# Designing a minibinder against a Methanoculleus NosD domain

A tryptophan in a loop near the N-terminus is the most distinctive residue of this site on a NosD domain-containing protein from Methanoculleus. Every structure and binding outcome here comes from computation, with no measurement behind it.

Target sequence: MRNNNVTVWTMGLTMSSSGSVIDGNTFTSPDPLEGIGIEFASAAETLIVNNTFADYKLGFFYSGGSAGNNCIYLNSFIDNWDIEQNGADRYNSTEPVPYTYNGQTYSSPLGNYWSTYDGWYAEDANGNGIGDTPYGCDGYPLMGPWNNGEITYLGGE

Starting binder, 64 residues: SKQYFILTAKYYTDDGLKTKEIRADNDDELSEAIKELTAIMKDSEKRYPEYSGDLKFRIEMYDA

Here is the predicted structure of the unmutated complex.
Amino acid sequence: MRNNNVTVWTMGLTMSSSGSVIDGNTFTSPDPLEGIGIEFASAAETLIVNNTFADYKLGFFYSGGSAGNNCIYLNSFIDNWDIEQNGADRYNSTEPVPYTYNGQTYSSPLGNYWSTYDGWYAEDANGNGIGDTPYGCDGYPLMGPWNNGEITYLGGE
Amino acid sequence: SKQYFILTAKYYTDDGLKTKEIRADNDDELSEAIKELTAIMKDSEKRYPEYSGDLKFRIEMYDA
Repeated sequence: MRNNNVTVWTMGLTMSSSGSVIDGNTFTSPDPLEGIGIEFASAAETLIVNNTFADYKLGFFYSGGSAGNNCIYLNSFIDNWDIEQNGADRYNSTEPVPYTYNGQTYSSPLGNYWSTYDGWYAEDANGNGIGDTPYGCDGYPLMGPWNNGEITYLGGE
Repeated sequence: SKQYFILTAKYYTDDGLKTKEIRADNDDELSEAIKELTAIMKDSEKRYPEYSGDLKFRIEMYDA
């Protein structure tokens, strides 16, 4: 599933499969009081990379008892009420990824951008675009959205 | 594993509430189905805004 614009009027994607790739999609809820972006019914070993999930009540919902070994990175979670995390999944790249941030080049494992990662704990002392403090299971939270090899610089952070 | 998709839309027409289901067996068919059903759903929302709370759109992904 690649490069789609999905407007969700309650349920987005329900996954009951293994070894899939969800890449470069935009999932948007028209109603922030309702909606699920992805329901993990029995999904395993699935790559979820470079997607945007915006304006959901539940960006992710784990309804299945067997979800695991999913790899979830370079996604942007924007203005969701809640995004569930599962400790059986990986919330960063398995290998270092080359990227740019604020005019500089780096290489690191990369996690996701979470708009809710905005408190006093969301510090980037090194200025490398990766937050110093893990965001739940995401050990490499991004300081801005991923865009084609770049972590977006949001300024004043 | 190869995946397939079931797309289900619930929307309004002049004949009342309708349901449409599309099966997609690959990414190209999926992308076409999303565009078709999204257009139908947006038209329903524009024509019948009083029923927008009844609109449903779901994508299910399965192993083949």

Initially, the binder's third strand pairs with the target's backbone from Gly12 to Ser16, while its first helix runs past the target's Met1, Asn4, Val6 and Trp9. Each step makes replacements in the current lead, the best binder so far.

## 1. Binder Tyr62

Glycine in place of Tyr62 leaves the predicted hold on the target looser than the current lead's. The tyrosine rests against the target's Ser16, whereas glycine only grazes Ser16 and Ser17. Glycine may also make the binder's third strand too flexible. Tyr62 stays.

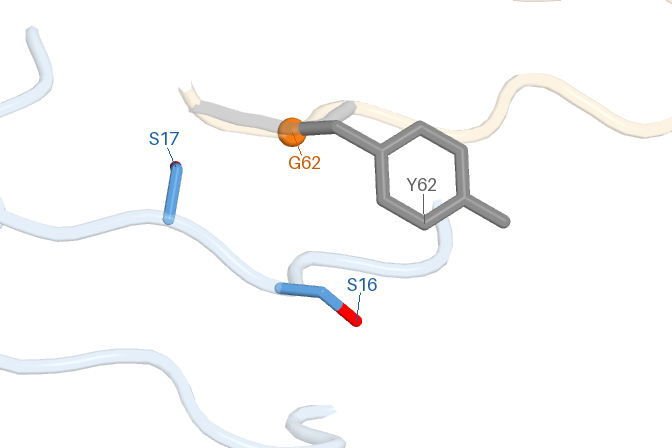
Glycine in place of Tyr62 near target Ser16 and Ser17, with the old side chain gray, the new residue orange and target residues blue. These views use one predicted model apiece and draw its polar contacts as dashes; some don't hold up in repeat predictions, and the text doesn't count them.

## 2. Binder Leu30, Glu45 and Arg58

Judged against the current lead, a variant with lysine in place of Leu30, valine in place of Glu45 and serine in place of Arg58 has a far looser predicted hold. No reliable pose emerges. The original residues contact the target's Met1, Trp9, and Met11 and Thr14, respectively, so the damage could arise anywhere along the site. None is kept.

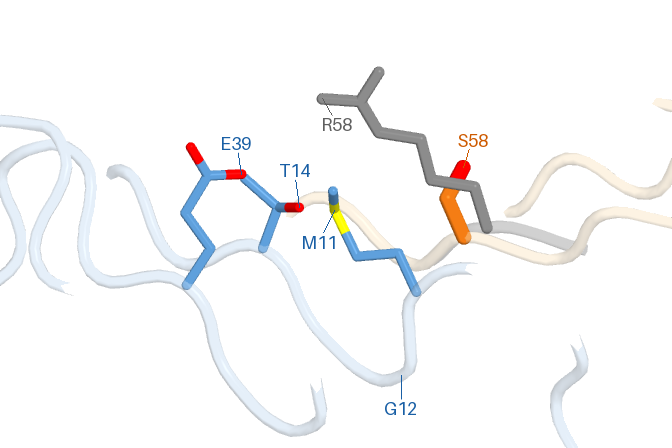
Serine in place of Arg58, with target Met11, Gly12 and Thr14.

## 3. Binder Leu55, Glu60 and Met61

For methionine in place of Leu55, isoleucine in place of Glu60 and leucine in place of Met61, the computed binding verdict is unfavorable. Met55 still meets the target's Trp9, and Ile60 gains packing on its Thr14. Leu61 keeps the backbone pairing but loses methionine's reach to the target's Met15, Ser17, Ser20 and Ile22, while the binder's Arg58 leaves Met11. These losses may outweigh the gain, and the set is dropped.

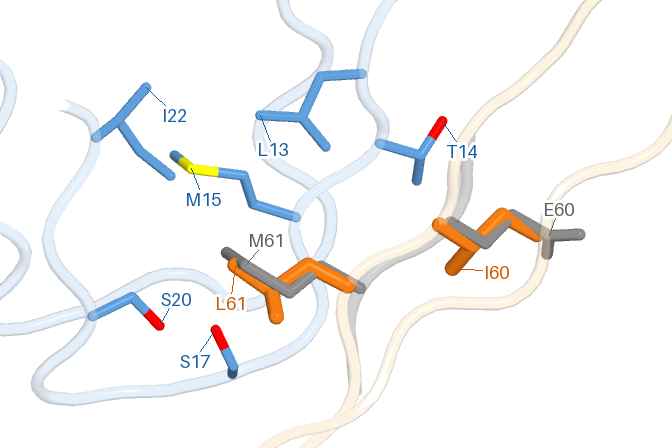
Leucine in place of Met61 and isoleucine in place of Glu60, with target Thr14, Met15 and Ile22.

## 4. Binder Gln3, Met41 and Met61

Relative to the current lead, histidine in place of Gln3, leucine in place of Met41 and isoleucine in place of Met61 barely alter the predicted association. His3 preserves hydrogen bonds to the target's Ser18 and Ser20, and Leu41 still lies against its Trp9. Ile61 also lacks methionine's reach but, unlike leucine, packs on the target's Leu13, which may compensate. The lead is unchanged.

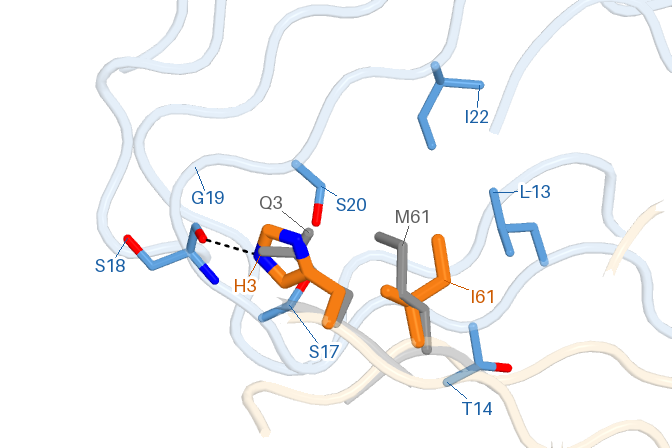
Isoleucine in place of Met61 and histidine in place of Gln3, with target Leu13, Ser18 and Ser20.

## 5. Binder Ser1

With glutamine in place of Ser1, predicted binding is about the same as for the current lead. Serine only brushes the target's Ser18, and glutamine finds no lasting partner. The binder's Gln3 loses its packing on the target's Ser20 at little apparent cost. Ser1 stays.

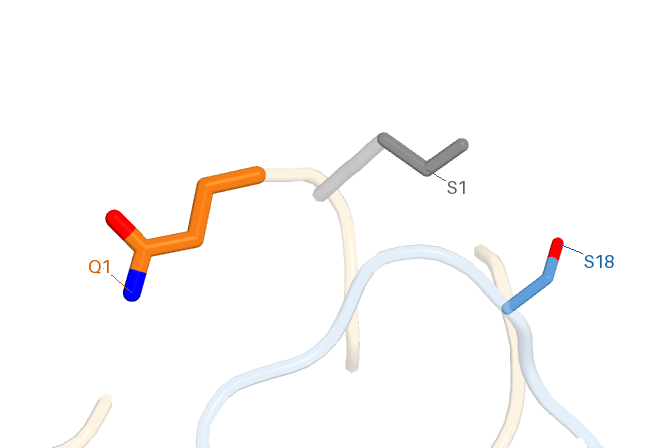
Glutamine in place of Ser1, with target Ser18.

## 6. Binder Ile34, Lys42 and Glu60

Glutamate in place of Ile34, asparagine in place of Lys42 and lysine in place of Glu60 leave the predicted hold far looser, without a dependable pose. In the current lead, Ile34 lies against the target's Asn4 and Val6, Lys42 against Trp9, and Glu60 hardly reaches Thr14. Burying a charge at position 34 is a plausible cause, though it is not tested alone. All are discarded.

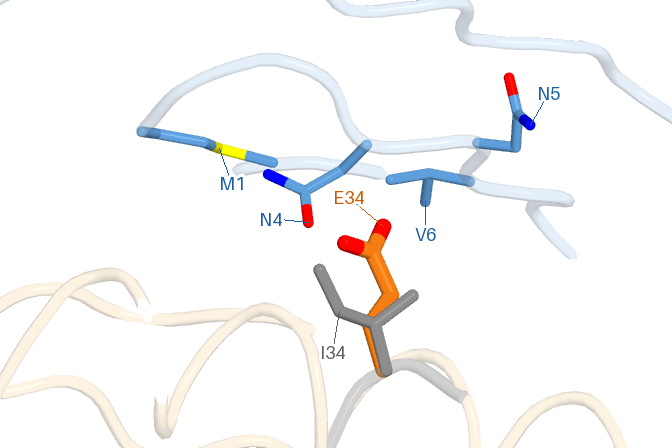
Glutamate in place of Ile34, laid onto the earlier design's pose beside target Asn4 and Val6.

## 7. Binder Met41, Arg58 and Asp63

Against the current lead, the modelled hold is much looser with tryptophan in place of Met41, threonine in place of Arg58 and tyrosine in place of Asp63. The variant cannot be placed with confidence. Large rings might crowd the spots where Met41 meets the target's Trp9 and Asp63 bonds to its Ser18 backbone, and threonine may be too short to reach its Met11. The lead stands.

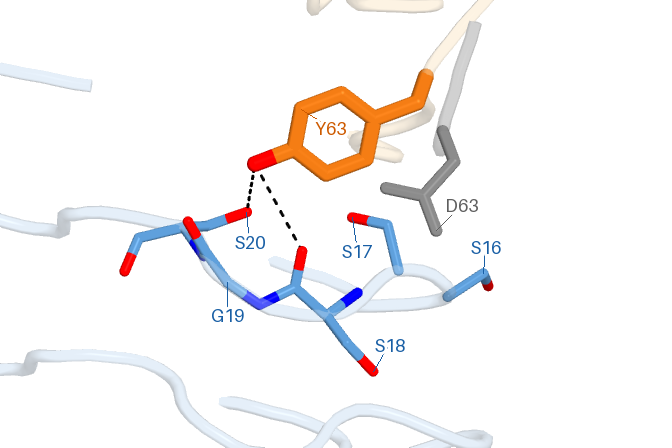
Tyrosine in place of Asp63, with target Ser17 and Ser18.

## 8. Binder Leu30, Thr38 and Ile59

For tyrosine in place of Leu30, valine in place of Thr38 and leucine in place of Ile59, the predicted verdict is strongly unfavorable, and the pose is uncertain. Leu30 had covered the target's Met1, Thr38 had skimmed Trp9, and Ile59 had fitted against Val6 and Leu13. All the new side chains can pack, so shape may matter as much as hydrophobicity. None carries forward.

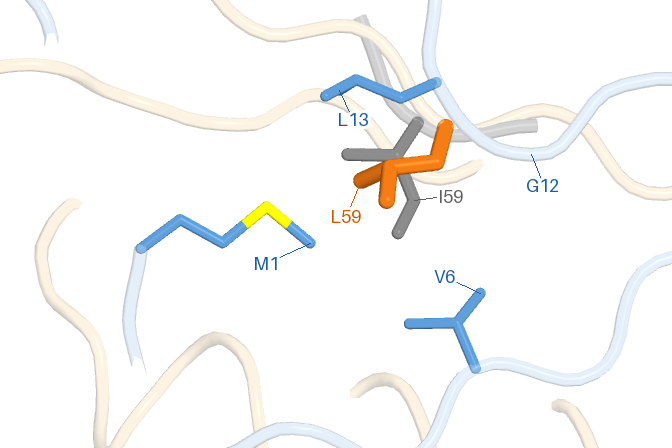
Leucine in place of Ile59, with target Val6, Gly12 and Leu13.

## 9. Binder Phe57

Relative to the current lead, asparagine in place of Phe57 strengthens the predicted association. Like phenylalanine, it packs on the target's Trp9, but its backbone now also hydrogen-bonds to that of Thr10 and Met11. Asparagine tolerates unusual backbone angles, which may let this binder loop extend the strand pairing.

The helix contacts shift too. The binder's Leu37 gains the target's Trp9, and Thr38 and Met41 gain Val8, while Ile34 leaves Val6, and Lys42 and Glu45 leave Trp9. This variant becomes the current lead.

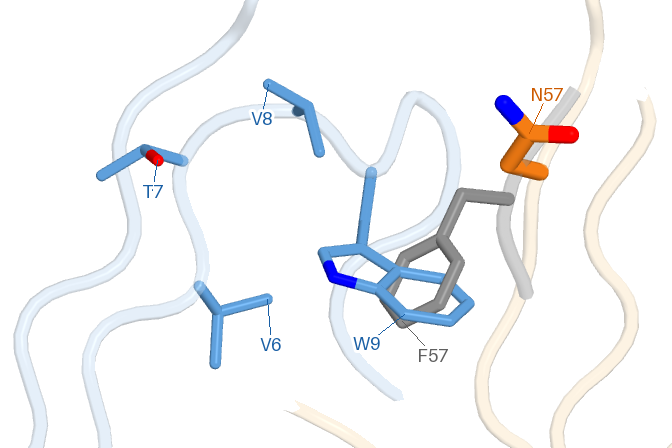
Asparagine in place of Phe57, with target Val8 and Trp9.

## 10. Binder Asn57, Met61 and Tyr62

With serine in place of Asn57, tyrosine in place of Met61 and glutamine in place of Tyr62, predicted binding is far weaker than for the current lead. No trustworthy pose results. The replacements fall at both ends of the pairing, near the target's Thr10 and Ser16, and a rigid ring may not fit where Met61 nestles between its Leu13 and Ile22. All are dropped.

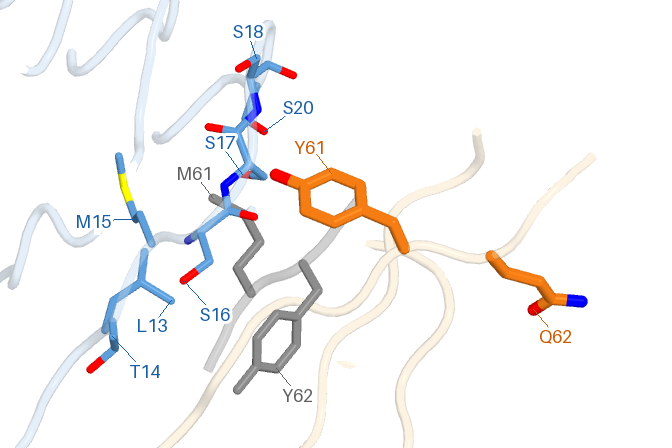
Tyrosine in place of Met61 and glutamine in place of Tyr62, laid onto the earlier design's pose beside target Leu13, Met15 and Ser16.

## 11. Binder Ser31, Arg58 and Met61

Leucine in place of Ser31, phenylalanine in place of Arg58 and tyrosine in place of Met61 leave the computed hold much looser, with no credible pose. Leucine cannot supply serine's hydrogen bond to the target's Asn4, and Arg58 had packed on its Met11. Tyr61 recurs from the previous step, making it a suspect without proving it responsible. The lead stands.

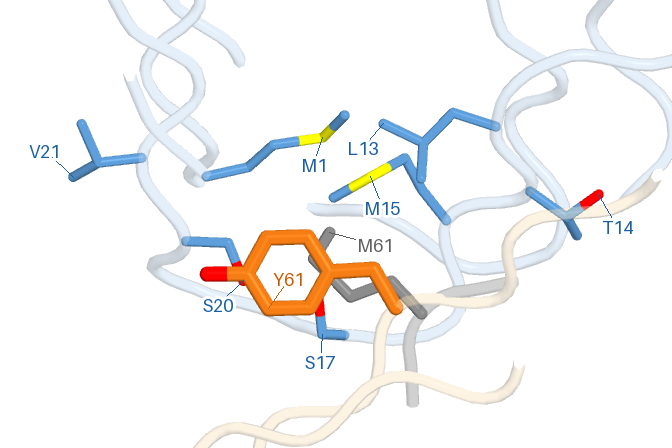
Tyrosine in place of Met61, with target Leu13, Met15 and Ser20.

## 12. Binder Leu37, Arg58 and Tyr62

Judged against the current lead, the predicted hold is looser with isoleucine in place of Leu37, histidine in place of Arg58 and arginine in place of Tyr62. His58 keeps the target's Met11 and adds a hydrogen bond to Thr14. However, Ile37 loses Trp9 and Arg62 scarcely meets Ser16. The binder's helix also trades its Val8 packing for earlier contacts with the target's Val6 and Trp9, perhaps undoing part of step 9. Nothing is kept.

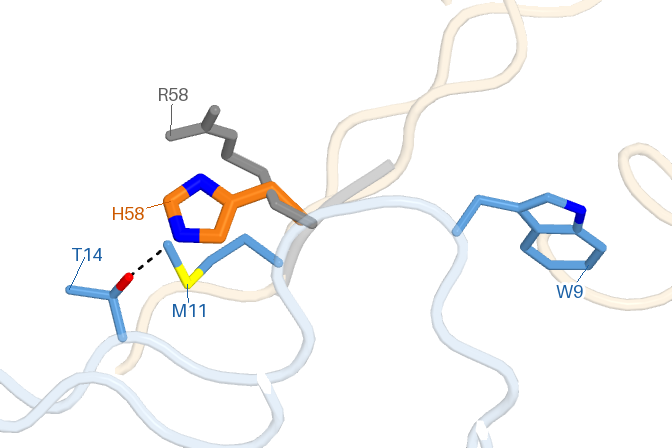
Histidine in place of Arg58, with target Met11 and Thr14.

## 13. Binder Thr8, Asp27 and Met41

For tyrosine in place of Thr8, leucine in place of Asp27 and lysine in place of Met41, the modelled binding verdict is heavily unfavorable. Position 8 remains marginal to the target's Trp9. Leu27 loses the hydrogen bond to the target's Met1 backbone, and Lys41 keeps Val8 but loses Trp9. The binder's Gln3 and Asn57 also shed backbone partners, suggesting widespread loosening. The set is discarded.

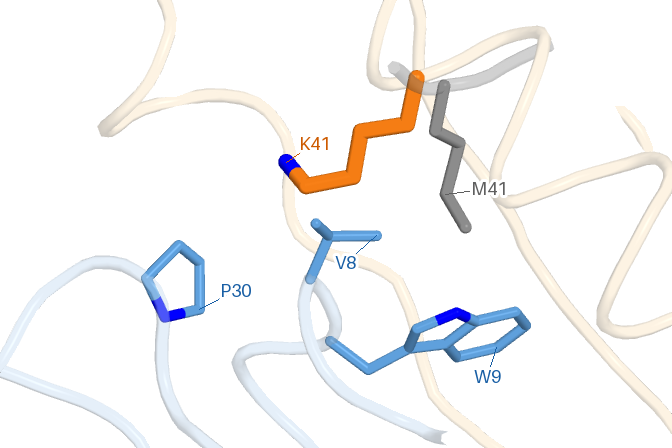
Lysine in place of Met41, with target Val8, Trp9 and Pro30.

## 14. Binder Ile59

Relative to the current lead, asparagine in place of Ile59 greatly weakens the predicted association, leaving no reliable pose. Isoleucine packs among the target's Val6, Trp9 and Leu13 while its backbone pairs with Met11 and Thr14. A polar amide probably suits this hydrophobic cluster poorly. Asparagine and the leucine of step 8 also both lack isoleucine's strand-favoring beta branch. Ile59 stays.

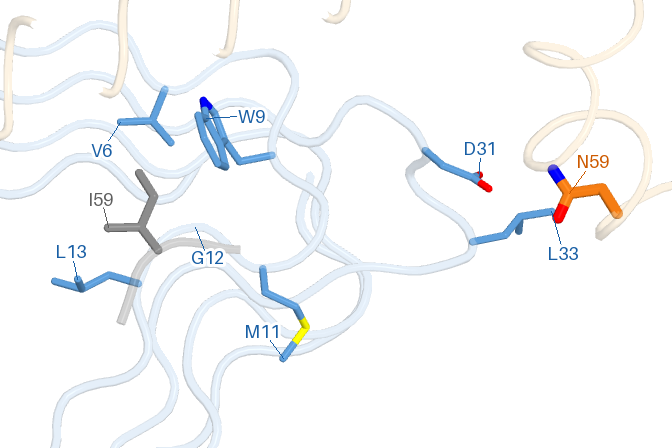
Asparagine in place of Ile59, laid onto the earlier design's pose beside target Val6, Trp9 and Leu13.

## 15. Binder Ile34, Met41 and Glu45

With valine in place of Ile34, isoleucine in place of Met41 and arginine in place of Glu45, predicted binding is stronger than for the current lead. Glu45 had no lasting partner, whereas Arg45 forms a salt bridge with the target's Asp31 and a hydrogen bond to its Pro30 backbone. Ile41 maintains packing on the target's Val8 and Trp9, while Val34 only skims Asn4. The charge pairing is an appealing explanation, but it is not isolated. All three carry forward.

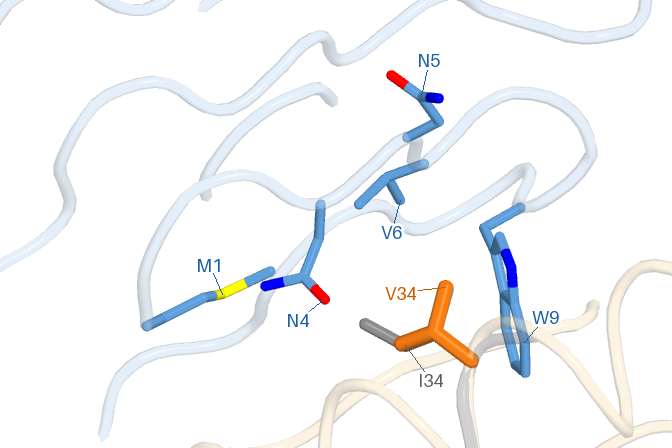
Valine in place of Ile34, with target Asn4, Asn5 and Trp9.

## 16. Binder Val34, Ile41 and Leu55

Isoleucine in place of Val34, valine in place of Ile41 and valine in place of Leu55 leave the predicted hold tighter than the current lead's. The restored Ile34 packs on the target's Asn4 and Trp9. Val41 keeps only Val8, and Val55 gives up a backbone hydrogen bond to Thr10. Elsewhere, the binder's Phe5 gains the target's Leu13, Arg45 settles against Pro30 and Asn57 bonds to the Val8 backbone, although Leu7 and Thr38 lose contacts with Trp9. The combination may seat the binder better overall, and it becomes the current lead.

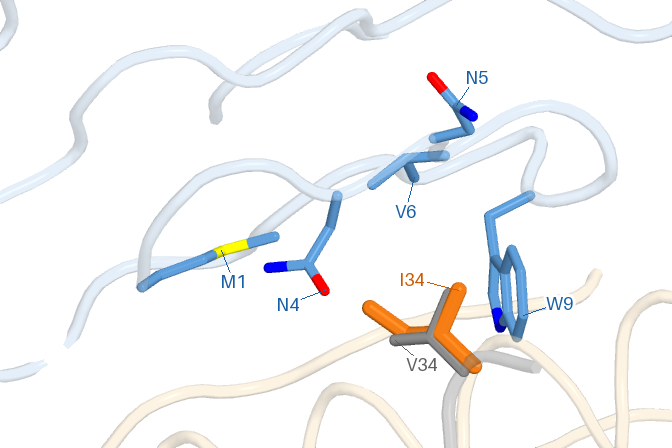
Isoleucine in place of Val34, with target Asn4, Val6 and Trp9.

## 17. Binder Ile34, Met61 and Tyr62

Against the current lead, the computed hold is far looser with serine in place of Ile34, leucine in place of Met61 and asparagine in place of Tyr62. Ser34 loses packing on the target's Asn4 and Trp9, Leu61 retains only backbone pairing, and Asn62 just brushes Ser16 and Ser17. New hydrogen bonds to the target's Arg2 and Thr14 accompany lost ones to Met1 and Asn4, and apparently cannot replace the packing. None is kept.

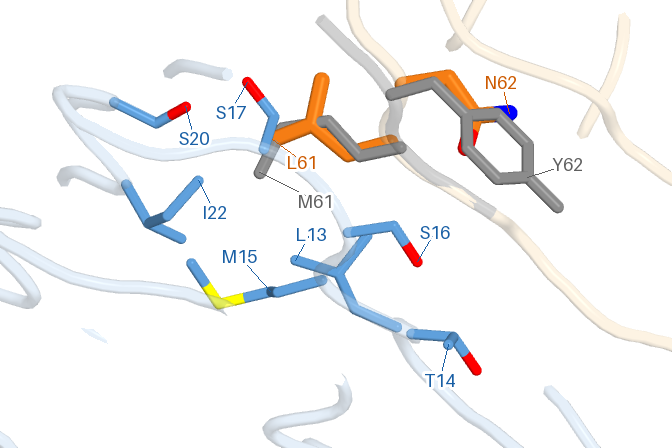
Leucine in place of Met61 and asparagine in place of Tyr62, with target Leu13, Met15 and Ser16.

## 18. Binder Gln3, Phe5 and Asp27

For methionine in place of Gln3, leucine in place of Phe5 and lysine in place of Asp27, the predicted verdict is strongly unfavorable. Met3 loses the hydrogen bonds to the target's Ser18 and Ser20, Leu5 reaches neither Met1 nor Leu13, and Lys27 lets go of the Met1 backbone. Lysine may also be repelled by the target's positively charged N-terminus. The lead is unchanged.

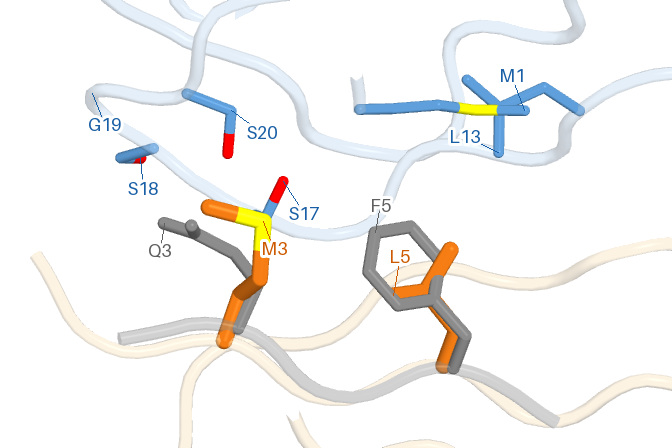
Methionine in place of Gln3 and leucine in place of Phe5, with target Met1, Leu13, Ser18 and Ser20.

## 19. Binder Leu7

Relative to the current lead, tyrosine in place of Leu7 sharply weakens the predicted association. Neither residue touches the target much, so direct contacts do not explain this. The binder's Ile34 and Leu37 lose the target's Trp9 and Thr38 loses Val8, while Val41 and Arg45 pick up Trp9. The larger ring may displace the helix relative to the target loop. Leu7 stays.

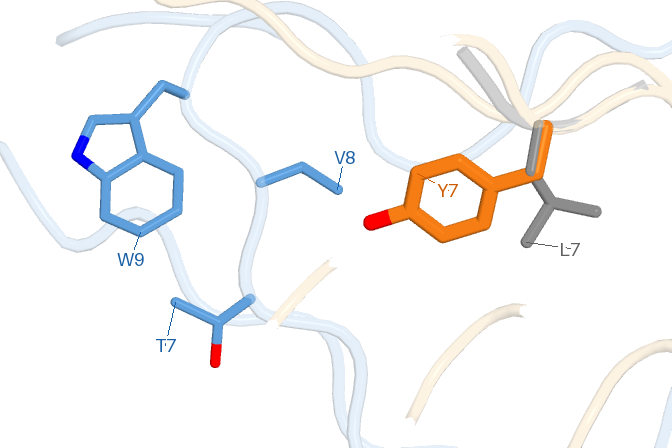
Tyrosine in place of Leu7, with target Thr7, Val8 and Trp9.

## The resulting design and what the target wants

The best design comes from step 16 and is predicted to bind far better than the start, with a confidently modelled interface. It carries valine in place of Met41, arginine in place of Glu45, valine in place of Leu55 and asparagine in place of Phe57.

Final binder: SKQYFILTAKYYTDDGLKTKEIRADNDDELSEAIKELTAIVKDSRKRYPEYSGDVKNRIEMYDA

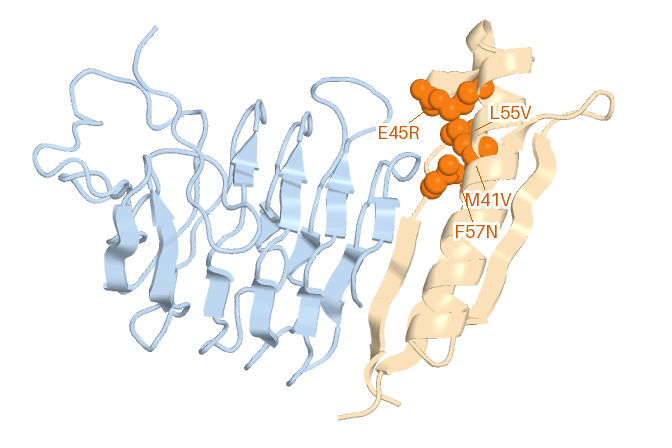
The final complex, with the target pale blue, the binder pale orange and side chains that differ from the start as orange spheres.

The predictions favor a binder that pairs its backbone with the target from Thr10 to Ser16. Along that stretch they favor the binder's Asn57, Ile59 against the target's Trp9 and Leu13, and Tyr62 against its Ser16, each supported by a lone replacement. Methionine at 61 packs most widely, though isoleucine appears tolerated.

Evidence for the rest comes mostly from combined replacements. On the helix, the predictions favor aliphatic side chains at 34, 37 and 41 around the target's Val8 and Trp9, and arginine at 45 facing its Asp31. At the edges, they favor keeping the binder's Phe5 and Leu30 on the target's Met1 and Arg58 on its Met11, with hydrogen-bonding side chains at 3, 27, 31 and 63.

They disfavor asparagine at binder position 59, glycine at 62 and tyrosine at 7, even though that last position hardly meets the target. Less certainly, they argue against polar residues at 34, tryptophan or lysine at 41, and leucine or tyrosine at 61.